Side-chain edits in a minibinder against a bacterial thermonuclease-family endonuclease

The starting design was a 64-residue minibinder that laid two helices against a largely helical surface of its target, a bacterial endonuclease of the thermonuclease family. All structures and binding changes described here came from computational prediction, and none was measured.

Target sequence: MKISKKQIKLLIALLKDPRKFLIALFLFTFAYILNYDSGSYINAKVSRVVDGDTIEAKFEDEELKIRLFGIDAPESDQAYGKMAAQFLNAIVLNKEVVLNVKDEDKYGRILAIVYLNDKDINQVMVKNGFAWAYEHYSDLYVNEQNYAKENKKGLWVDENPIEPYKWRKQIRLK

Starting design: EEEDEEEDEEEERRNMLKQYENMRKVLKDIYLPDGDDGGSEESQRELQESQQALKASFQALLAQ

In silico complex, binder last:
């Protein structure tokens, strides 16, 4: 972030007056909390849907592997896994999306919220029962998961669906 | 007995069709948020492309 000349003048003035400094610190902290969004936004074109929570997209001649932040979709060999992948594919393949980048994992995958036509596609996947809310990182989609459960959307038609990470554990231990 | 298995398969097929119809509604909400009358020609074209892709994928699942 670049600091403007106006912002520099304001900072200098605040340092000269302790009362104004304390008020400004409170307002800055309060504004930071109200506007907290650490993600950066990039435009990319989706080139491939890998599964229900992983896509590949082109950004400036680079192929990015993107994990949909805050969700965990059924594995491809798990019930509803193919359906989740096909649904996401129908929505985003070959489309321009806006990525709200939240993190990068140690394998170089981008963790992002995917937007298409101002719609949160991560939310769409959870609300319609094609992914679980992944609460370990965020409470972002818990309400949408509850909606899907209550309305028996997608995978929630099953009384006892298996969480994808438990499914991965069971299959990979064979 | 054996009719229980046929009823279970038919119920699964009904559930798949219901989910397919729900997915089609979601595609409309994404590409035509203001309804059928409010969309541009481009948005309507994109909706049709997405619905065709969804239909093809669903037909492939049913053929298995």
């Amino acid at each position: 972030m670049k600091i403007s000349k106006k912002q520099i003048k304001l900072l200098i003035a605040l340092l000269k007056d302790p009362r104004k400094f304390l008020i400004a610190l409170f307002l800055f902290t309060f504004a930071y909390i109200l506007n907290y969004d650490s993600g950066s936004y990039i435009n990319a074109k989706v080139s491939r849907v890998v599964d229900g929570d992983t896509i590949e997209a082109k950004f400036e001649d680079e192929e990015l592997k993107i994990r949909l932040f805050g969700i965990d979709a059924p594995e491809s060999d798990q019930a509803y896994g193919k359906m989740a992948a096909q649904f996401l594919n129908a929505i985003v393949l070959n489309k321009e999306v806006v990525l709200n980048v939240k993190d990068e994992d140690k394998y170089g995958r981008i963790l992002a919220i995917v937007y298409l036509n101002d719609k949160d596609i991560n939310q769409v996947m959870v609300k319609n029962g094609f992914a679980w809310a992944y609460e370990h990182y965020s409470d972002l989609y818990v309400n949408e998961q509850n909606y899907a459960k209550e309305n028996k959307k997608g995978l929630w038609v099953d009384e006892n669906p298996i969480e994808p990470y438990k499914w991965r554990k069971q299959i990979r231990l064979k | 007995e054996e009719e229980d298995e046929e009823e279970d398969e038919e119920e699964e097929r009904r559930n798949m069709l219901k989910q397919y119809e729900n997915m089609r509604k979601v595609l409309k909400d994404i590409y035509l948020p203001d309804g059928d009358d409010g969309g541009s020609e481009e948005s309507q074209r994109e909706l049709q492309e997405s619905q065709q892709a969804l239909k093809a994928s669903f037909q492939a699942l049913l053929a298995q």

In the binder's first helix, Met16, Gln19, Met23, Val26, Leu27, Ile30 and Tyr31 covered a hydrophobic strip formed by target Met83, Phe87, Ile91, Leu116 and Phe130. The second helix ran past target Gln86, Ala90 and Lys95. Each round edited the template, meaning the best design so far, and was compared with it. Residues numbered 80 or above belong to the target, and all others named belong to the binder.

1. Tyrosine in place of Asn15, with tryptophan in place of Ser50, was predicted to diminish binding greatly. Asn15 had grazed target Val157, and Ser50 had hydrogen-bonded to the backbone of Ala90. The variant could not be placed reliably, so crowding by the bulky indole was only a possible cause.

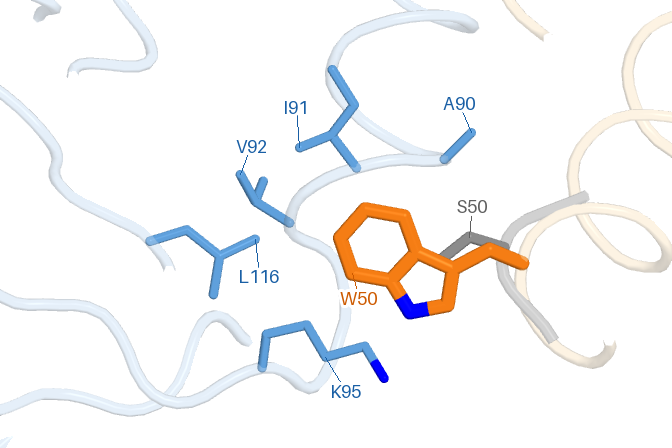
Tryptophan in place of Ser50 near target Ala90 and Lys95, with the old side chain gray, the new one orange and target residues blue. Throughout, dashed lines are the polar contacts of just the one model drawn; the description keeps to bonds found in a majority of the models.

2. Glutamate in place of Gln19 and glutamine in place of Glu46 left predicted affinity about the same. Glu19 kept the hydrogen bond to the target's Gly154 backbone and rested against Tyr80 and Met83, while Gln46 lay more fully against Lys95. The starting design remained the template.

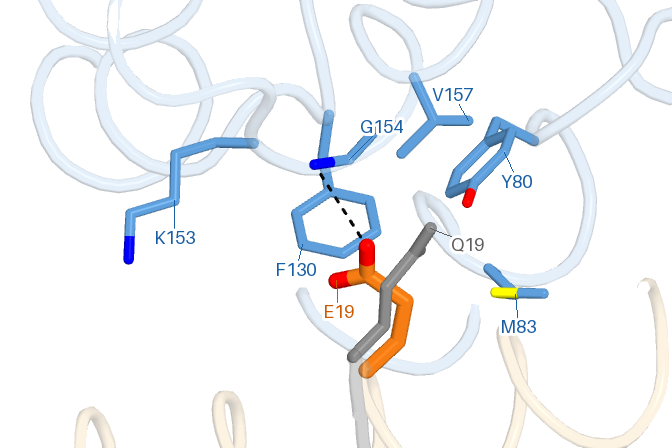
Glutamate in place of Gln19, with target Tyr80, Met83 and Gly154.

3. Glutamine in place of Met23, with phenylalanine in place of Tyr31, had little effect on modelled binding, and neither was retained. Gln23 still met target Phe87 and Phe130 but lost Met83. Phe31 stayed against Lys95 and Leu116 without the hydroxyl that had bonded to the Ile91 backbone. New contacts elsewhere, including a hydrogen bond from binder Ser50 to Lys95, may have compensated.

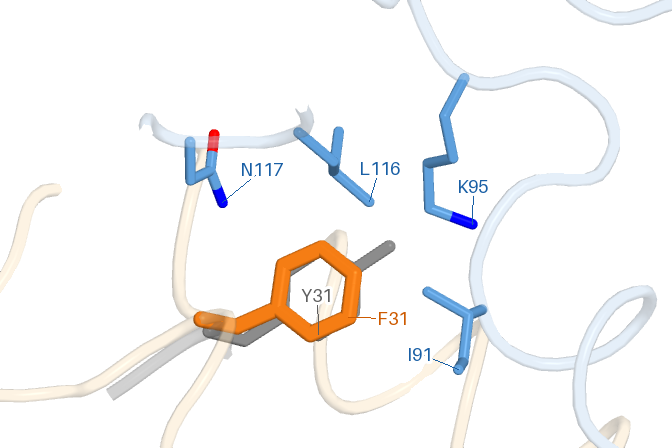
Phenylalanine in place of Tyr31, with target Ile91, Lys95 and Leu116.

4. No clear change in affinity was expected from glutamate in place of Pro33 and aspartate in place of Leu61. Glu33, in the binder's loop, formed a salt bridge with target Lys119. Asp61 exchanged packing against Gln86 for a hydrogen bond and paired with Lys82. Such charge pairs may repay little more than the cost of shedding water.

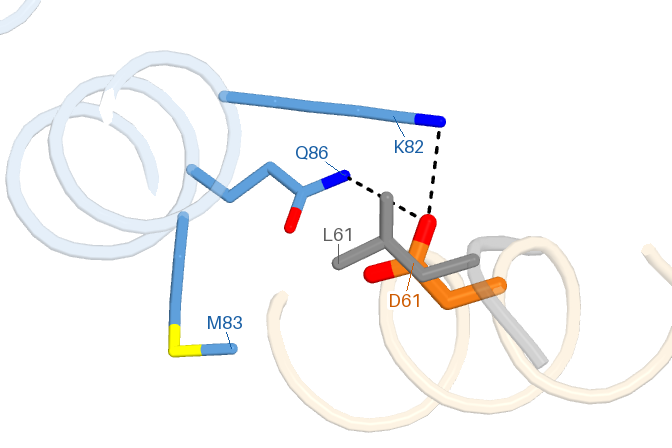
Aspartate in place of Leu61, with target Lys82 and Gln86.

5. Threonine in place of Met23 and isoleucine in place of Leu61 were expected to reduce affinity sharply. The short threonine reached only target Phe87, where methionine had also spanned Met83 and Phe130, and binder Tyr31 lost Leu116. Ile61 added contact with Met83, but both new residues were beta-branched, which may also have weakened the helices.

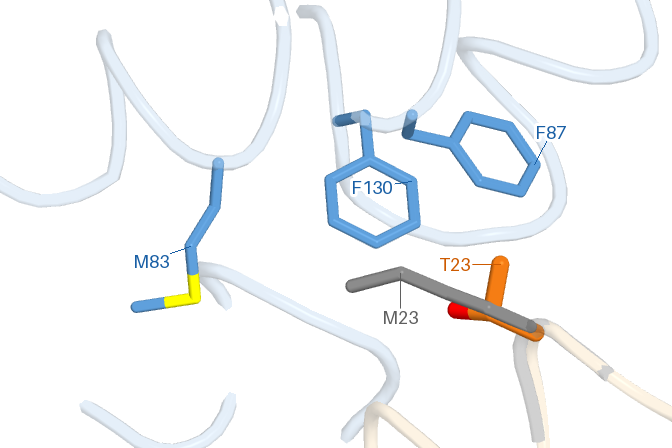
Threonine in place of Met23, with target Met83, Phe87 and Phe130.

6. A large loss of binding was predicted for tyrosine in place of Ile30 with tryptophan in place of Pro33. Ile30 had nestled against target Ile91 and Leu116, its backbone bonded to Asn117, while Pro33 had only brushed Lys119. No dependable complex emerged, perhaps because the end of the first helix and the adjoining loop lacked room for these rings.

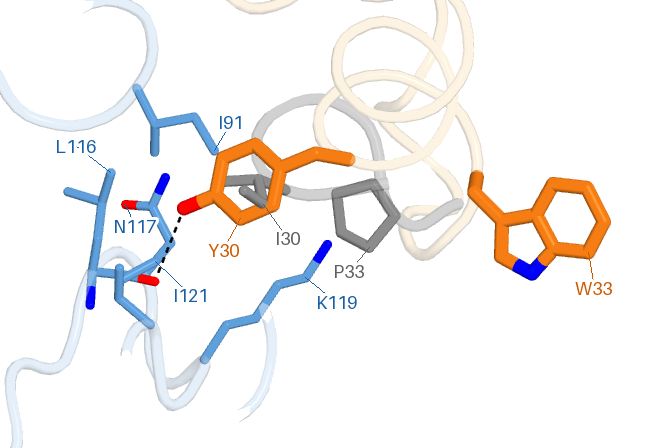
Tyrosine in place of Ile30 and tryptophan in place of Pro33, with target Ile91, Leu116 and Lys119.

7. Methionine in place of Asn22, with arginine in place of Ser57, was predicted to diminish binding. Met22 traded a hydrogen bond to target Asn128 for packing against Asn128 and Phe130. Arg57 bonded to Gln86 and reached Asn89, while binder Gln19 lost its packing against Gly154. The added contacts apparently did not repay these losses or the ordering of long, flexible side chains.

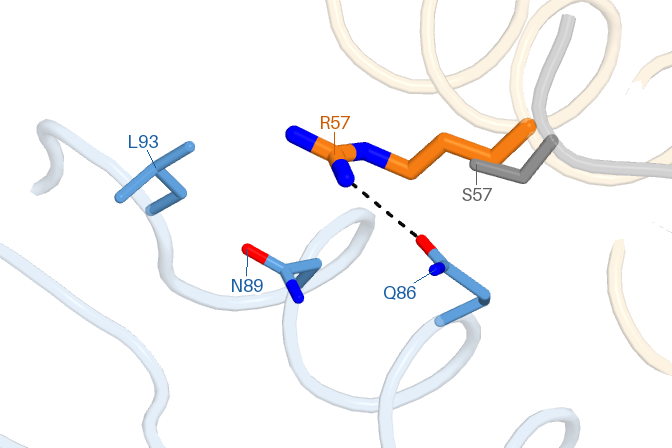
Arginine in place of Ser57, with target Gln86 and Asn89.

8. Leucine in place of Val26 and aspartate in place of Glu49 were expected to reduce affinity substantially. Leu26 kept target Phe87 and added Asn128, but the shorter Asp49 lost the salt bridge to Lys95. Binder Ile30 also parted from Leu116 and Asn117, suggesting that the end of the first helix had shifted.

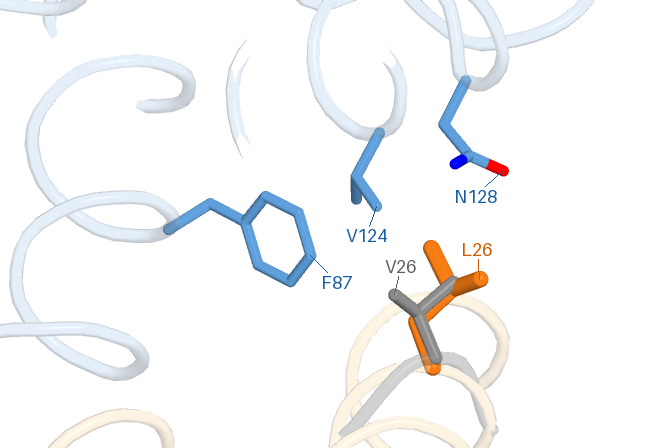
Leucine in place of Val26, with target Phe87 and Asn128.

9. Predicted binding held roughly steady with leucine in place of Met16 and methionine in place of Leu61. Leu16 rested on target Met83 as methionine had, and Met61 touched Met83 as well as Gln86. Both sites seemed to tolerate this exchange of similar hydrophobic residues, and the template was unchanged.

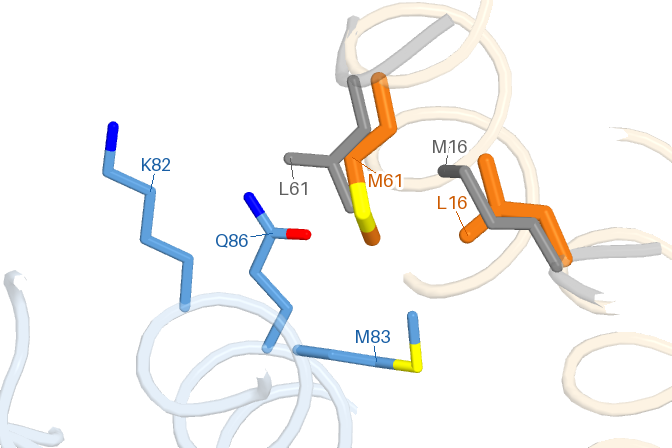
Methionine in place of Leu61 and leucine in place of Met16, with target Met83 and Gln86.

10. Serine in place of Asn22, with glycine in place of Tyr31, was predicted to diminish binding severely. The variant had no trustworthy placement on the target. Glycine removed the ring that had covered target Lys95 and Leu116, and serine may have been too short to keep the hydrogen bond to Asn128.

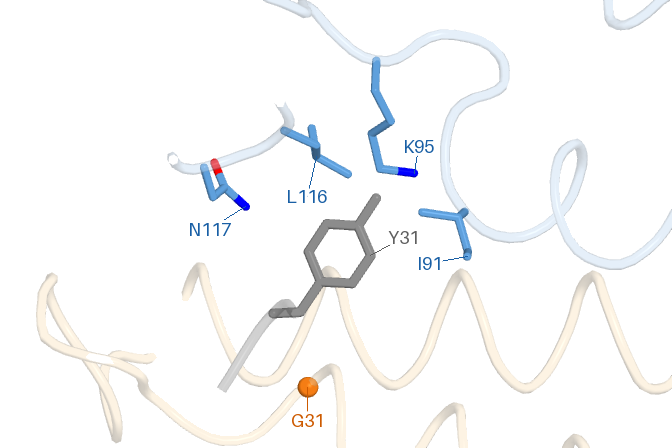
Glycine in place of Tyr31, with target Ile91, Lys95 and Leu116.

11. Reduced affinity was expected from isoleucine in place of Asn15 and glutamine in place of Val26. Ile15 found no lasting partner, whereas Gln26 stayed on target Phe87 and hydrogen-bonded to the side chain and backbone of Asn128. However, binder Gln19 lost Gly154 and Ile30 lost Ile91, so the new bonds may have come at the expense of the helix's original seating.

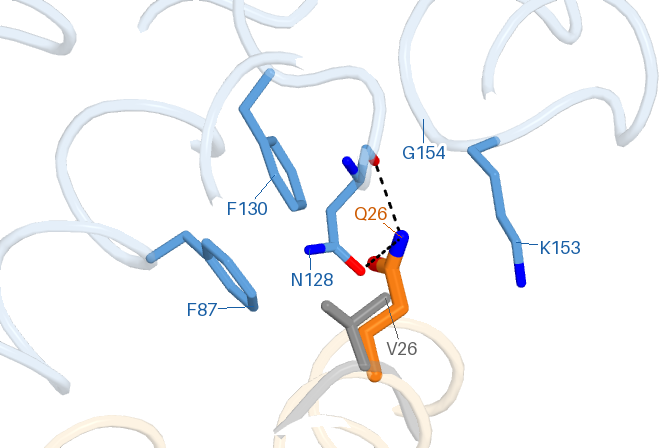
Glutamine in place of Val26 near target Phe87 and Asn128, with the old binder laid onto the new pose.

12. Phenylalanine in place of Gln19 and aspartate in place of Ser57 were predicted to diminish binding. The ring lay against target Tyr80, Met83, Gly154 and Val157 but could not hydrogen-bond to the Gly154 backbone. Asp57 met Gln86 much as serine had. Either the missing bond or the unpaired charge could have been responsible.

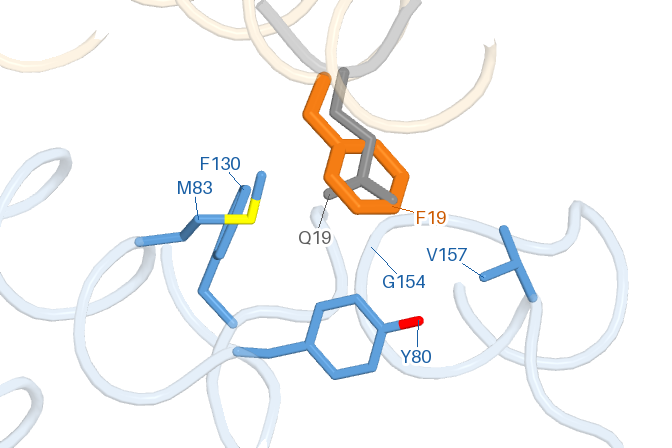
Phenylalanine in place of Gln19, with target Tyr80, Met83 and Gly154.

13. Leucine in place of Met23, with phenylalanine in place of Leu27, was expected to reduce affinity greatly. The original pair had covered target Met83, Phe87, Phe130 and Ile91 at the centre of the interface. No reliable arrangement was found for the variant, possibly because this surface could not accommodate the added branching and bulk.

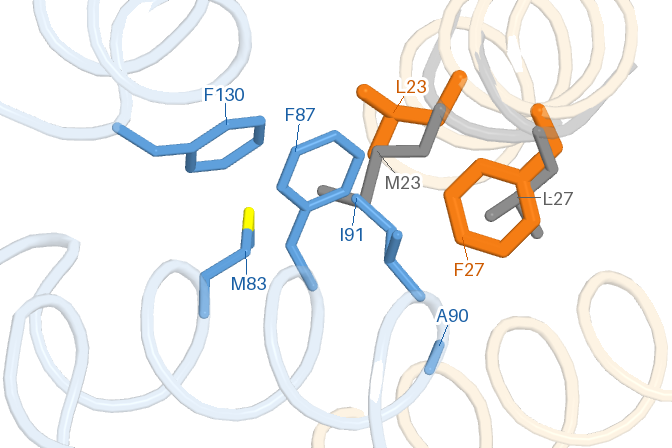
Leucine in place of Met23 and phenylalanine in place of Leu27, with target Phe87, Ile91 and Phe130.

14. Predicted binding fell steeply with tyrosine in place of Met16 and glutamate in place of Ser50. Tyr16 kept target Met83 and added Tyr80. Glu50 gave up the hydrogen bond to the Ala90 backbone and, along with binder Glu46, took over Lys95 from Glu49. As in round 1, enlarging Ser50 was a plausible cause, though it was not tested alone.

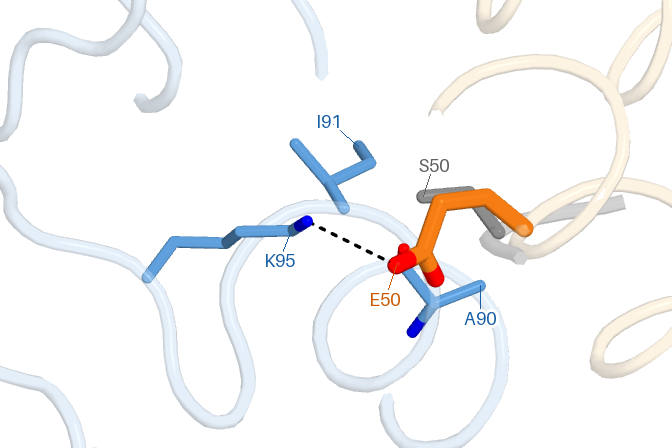
Glutamate in place of Ser50, with target Ala90 and Lys95.

15. Serine in place of Glu2 and glutamine in place of Met23 were expected to reduce affinity. Position 2 had no stable contact with the target in either form, and Gln23 again kept Phe87 and Phe130 while losing Met83. The same loss had been tolerated in round 3, so the contacts did not fully explain this result.

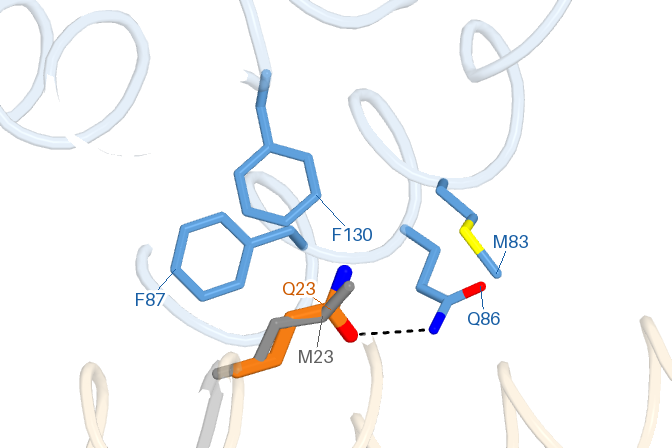
Glutamine in place of Met23, with target Met83, Phe87 and Phe130.

16. Valine in place of Met23, with aspartate in place of Pro33, was predicted to diminish binding strongly. Val23 touched target Phe87 and Phe130 but not Met83, and Asp33 did not engage Lys119. Together with round 5, this suggested that short, beta-branched side chains suited position 23 poorly.

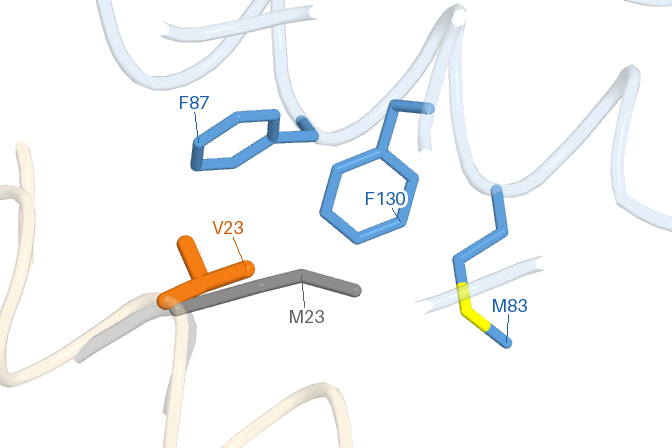
Valine in place of Met23, with target Met83, Phe87 and Phe130.

17. Phenylalanine in place of Tyr31 and leucine in place of Ala53 were expected to enhance affinity. Phe31 preserved the packing against target Lys95 and Leu116. Ala53 had made no lasting contact, whereas leucine reached Ala90 and Leu93. This added hydrophobic coverage was the likelier source of the gain, although Phe31 may have contributed. Both edits entered the template.

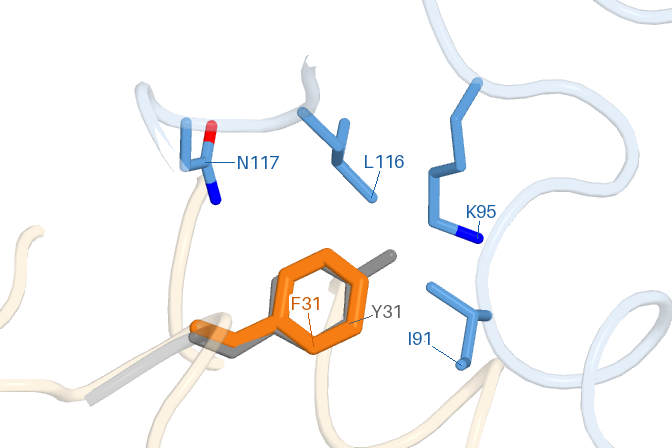
Phenylalanine in place of Tyr31, with target Ile91, Lys95 and Leu116.

18. Glutamine in place of Glu46, with glycine in place of Ser57, was predicted to boost binding. Gln46 lay against target Lys95, as glutamate had in the new template. Gly57 only skimmed Gln86, and binder Gln19 lost its packing against Gly154. The contacts offered no clear reason for the gain. Both edits were carried forward.

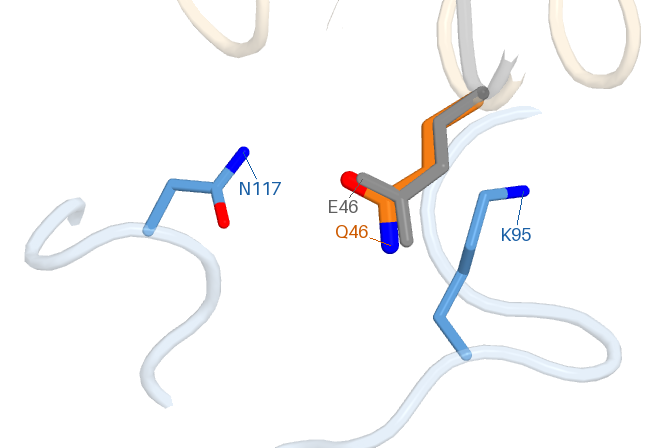
Glutamine in place of Glu46, with target Lys95 and Asn117.

19. Arginine in place of Lys18 and glutamine in place of Met23 left expected affinity essentially unchanged, and the template stood. Position 18 engaged the target in neither form. Gln23 once more lost target Met83, which may have been offset as binder Gln19 regained its packing against Gly154 and Leu54 reached Phe87.

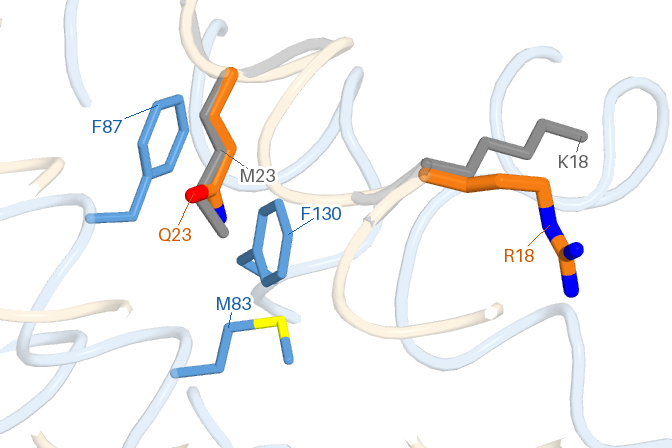
Glutamine in place of Met23 and arginine in place of Lys18, with target Met83, Phe87 and Phe130.

The best design was that of round 18, which carried Phe31, Gln46, Leu53 and Gly57. Its interface was modelled with confidence, and it was predicted to bind better than the starting design.

Final design: EEEDEEEDEEEERRNMLKQYENMRKVLKDIFLPDGDDGGSEESQRQLQESQQLLKAGFQALLAQ

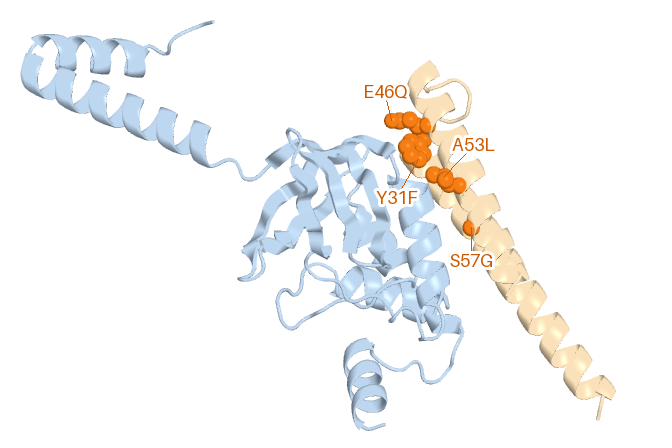
The final complex, with the target pale blue, the binder pale orange and the side chains that differ from the start as orange spheres.

Overall, the predictions favored a hydrophobic face on the first helix, with Met23, Val26, Leu27, Ile30 and an aromatic ring at position 31 covering target Met83, Phe87, Phe130, Ile91 and Leu116. Position 23 appeared to need a long, unbranched side chain, with glutamine only sometimes an adequate substitute, and position 19 a polar group able to bond to the Gly154 backbone. On the second helix, they favored a small serine at 50 beside target Ala90 and Lys95, leucines at 53 and 54 over the Ala90 and Leu93 patch, and Phe58 and Leu61 against Met83. Glutamine at 46 was favored together with glycine at 57.

Because edits came in pairs, these preferences remained inferences. The predictions disfavored variants with branching at 23, larger residues at 26, 27, 30 or 50, no ring at 31, or a charge at 57. Extra salt bridges and hydrogen bonds brought no predicted benefit when they displaced contacts that already seated the helices.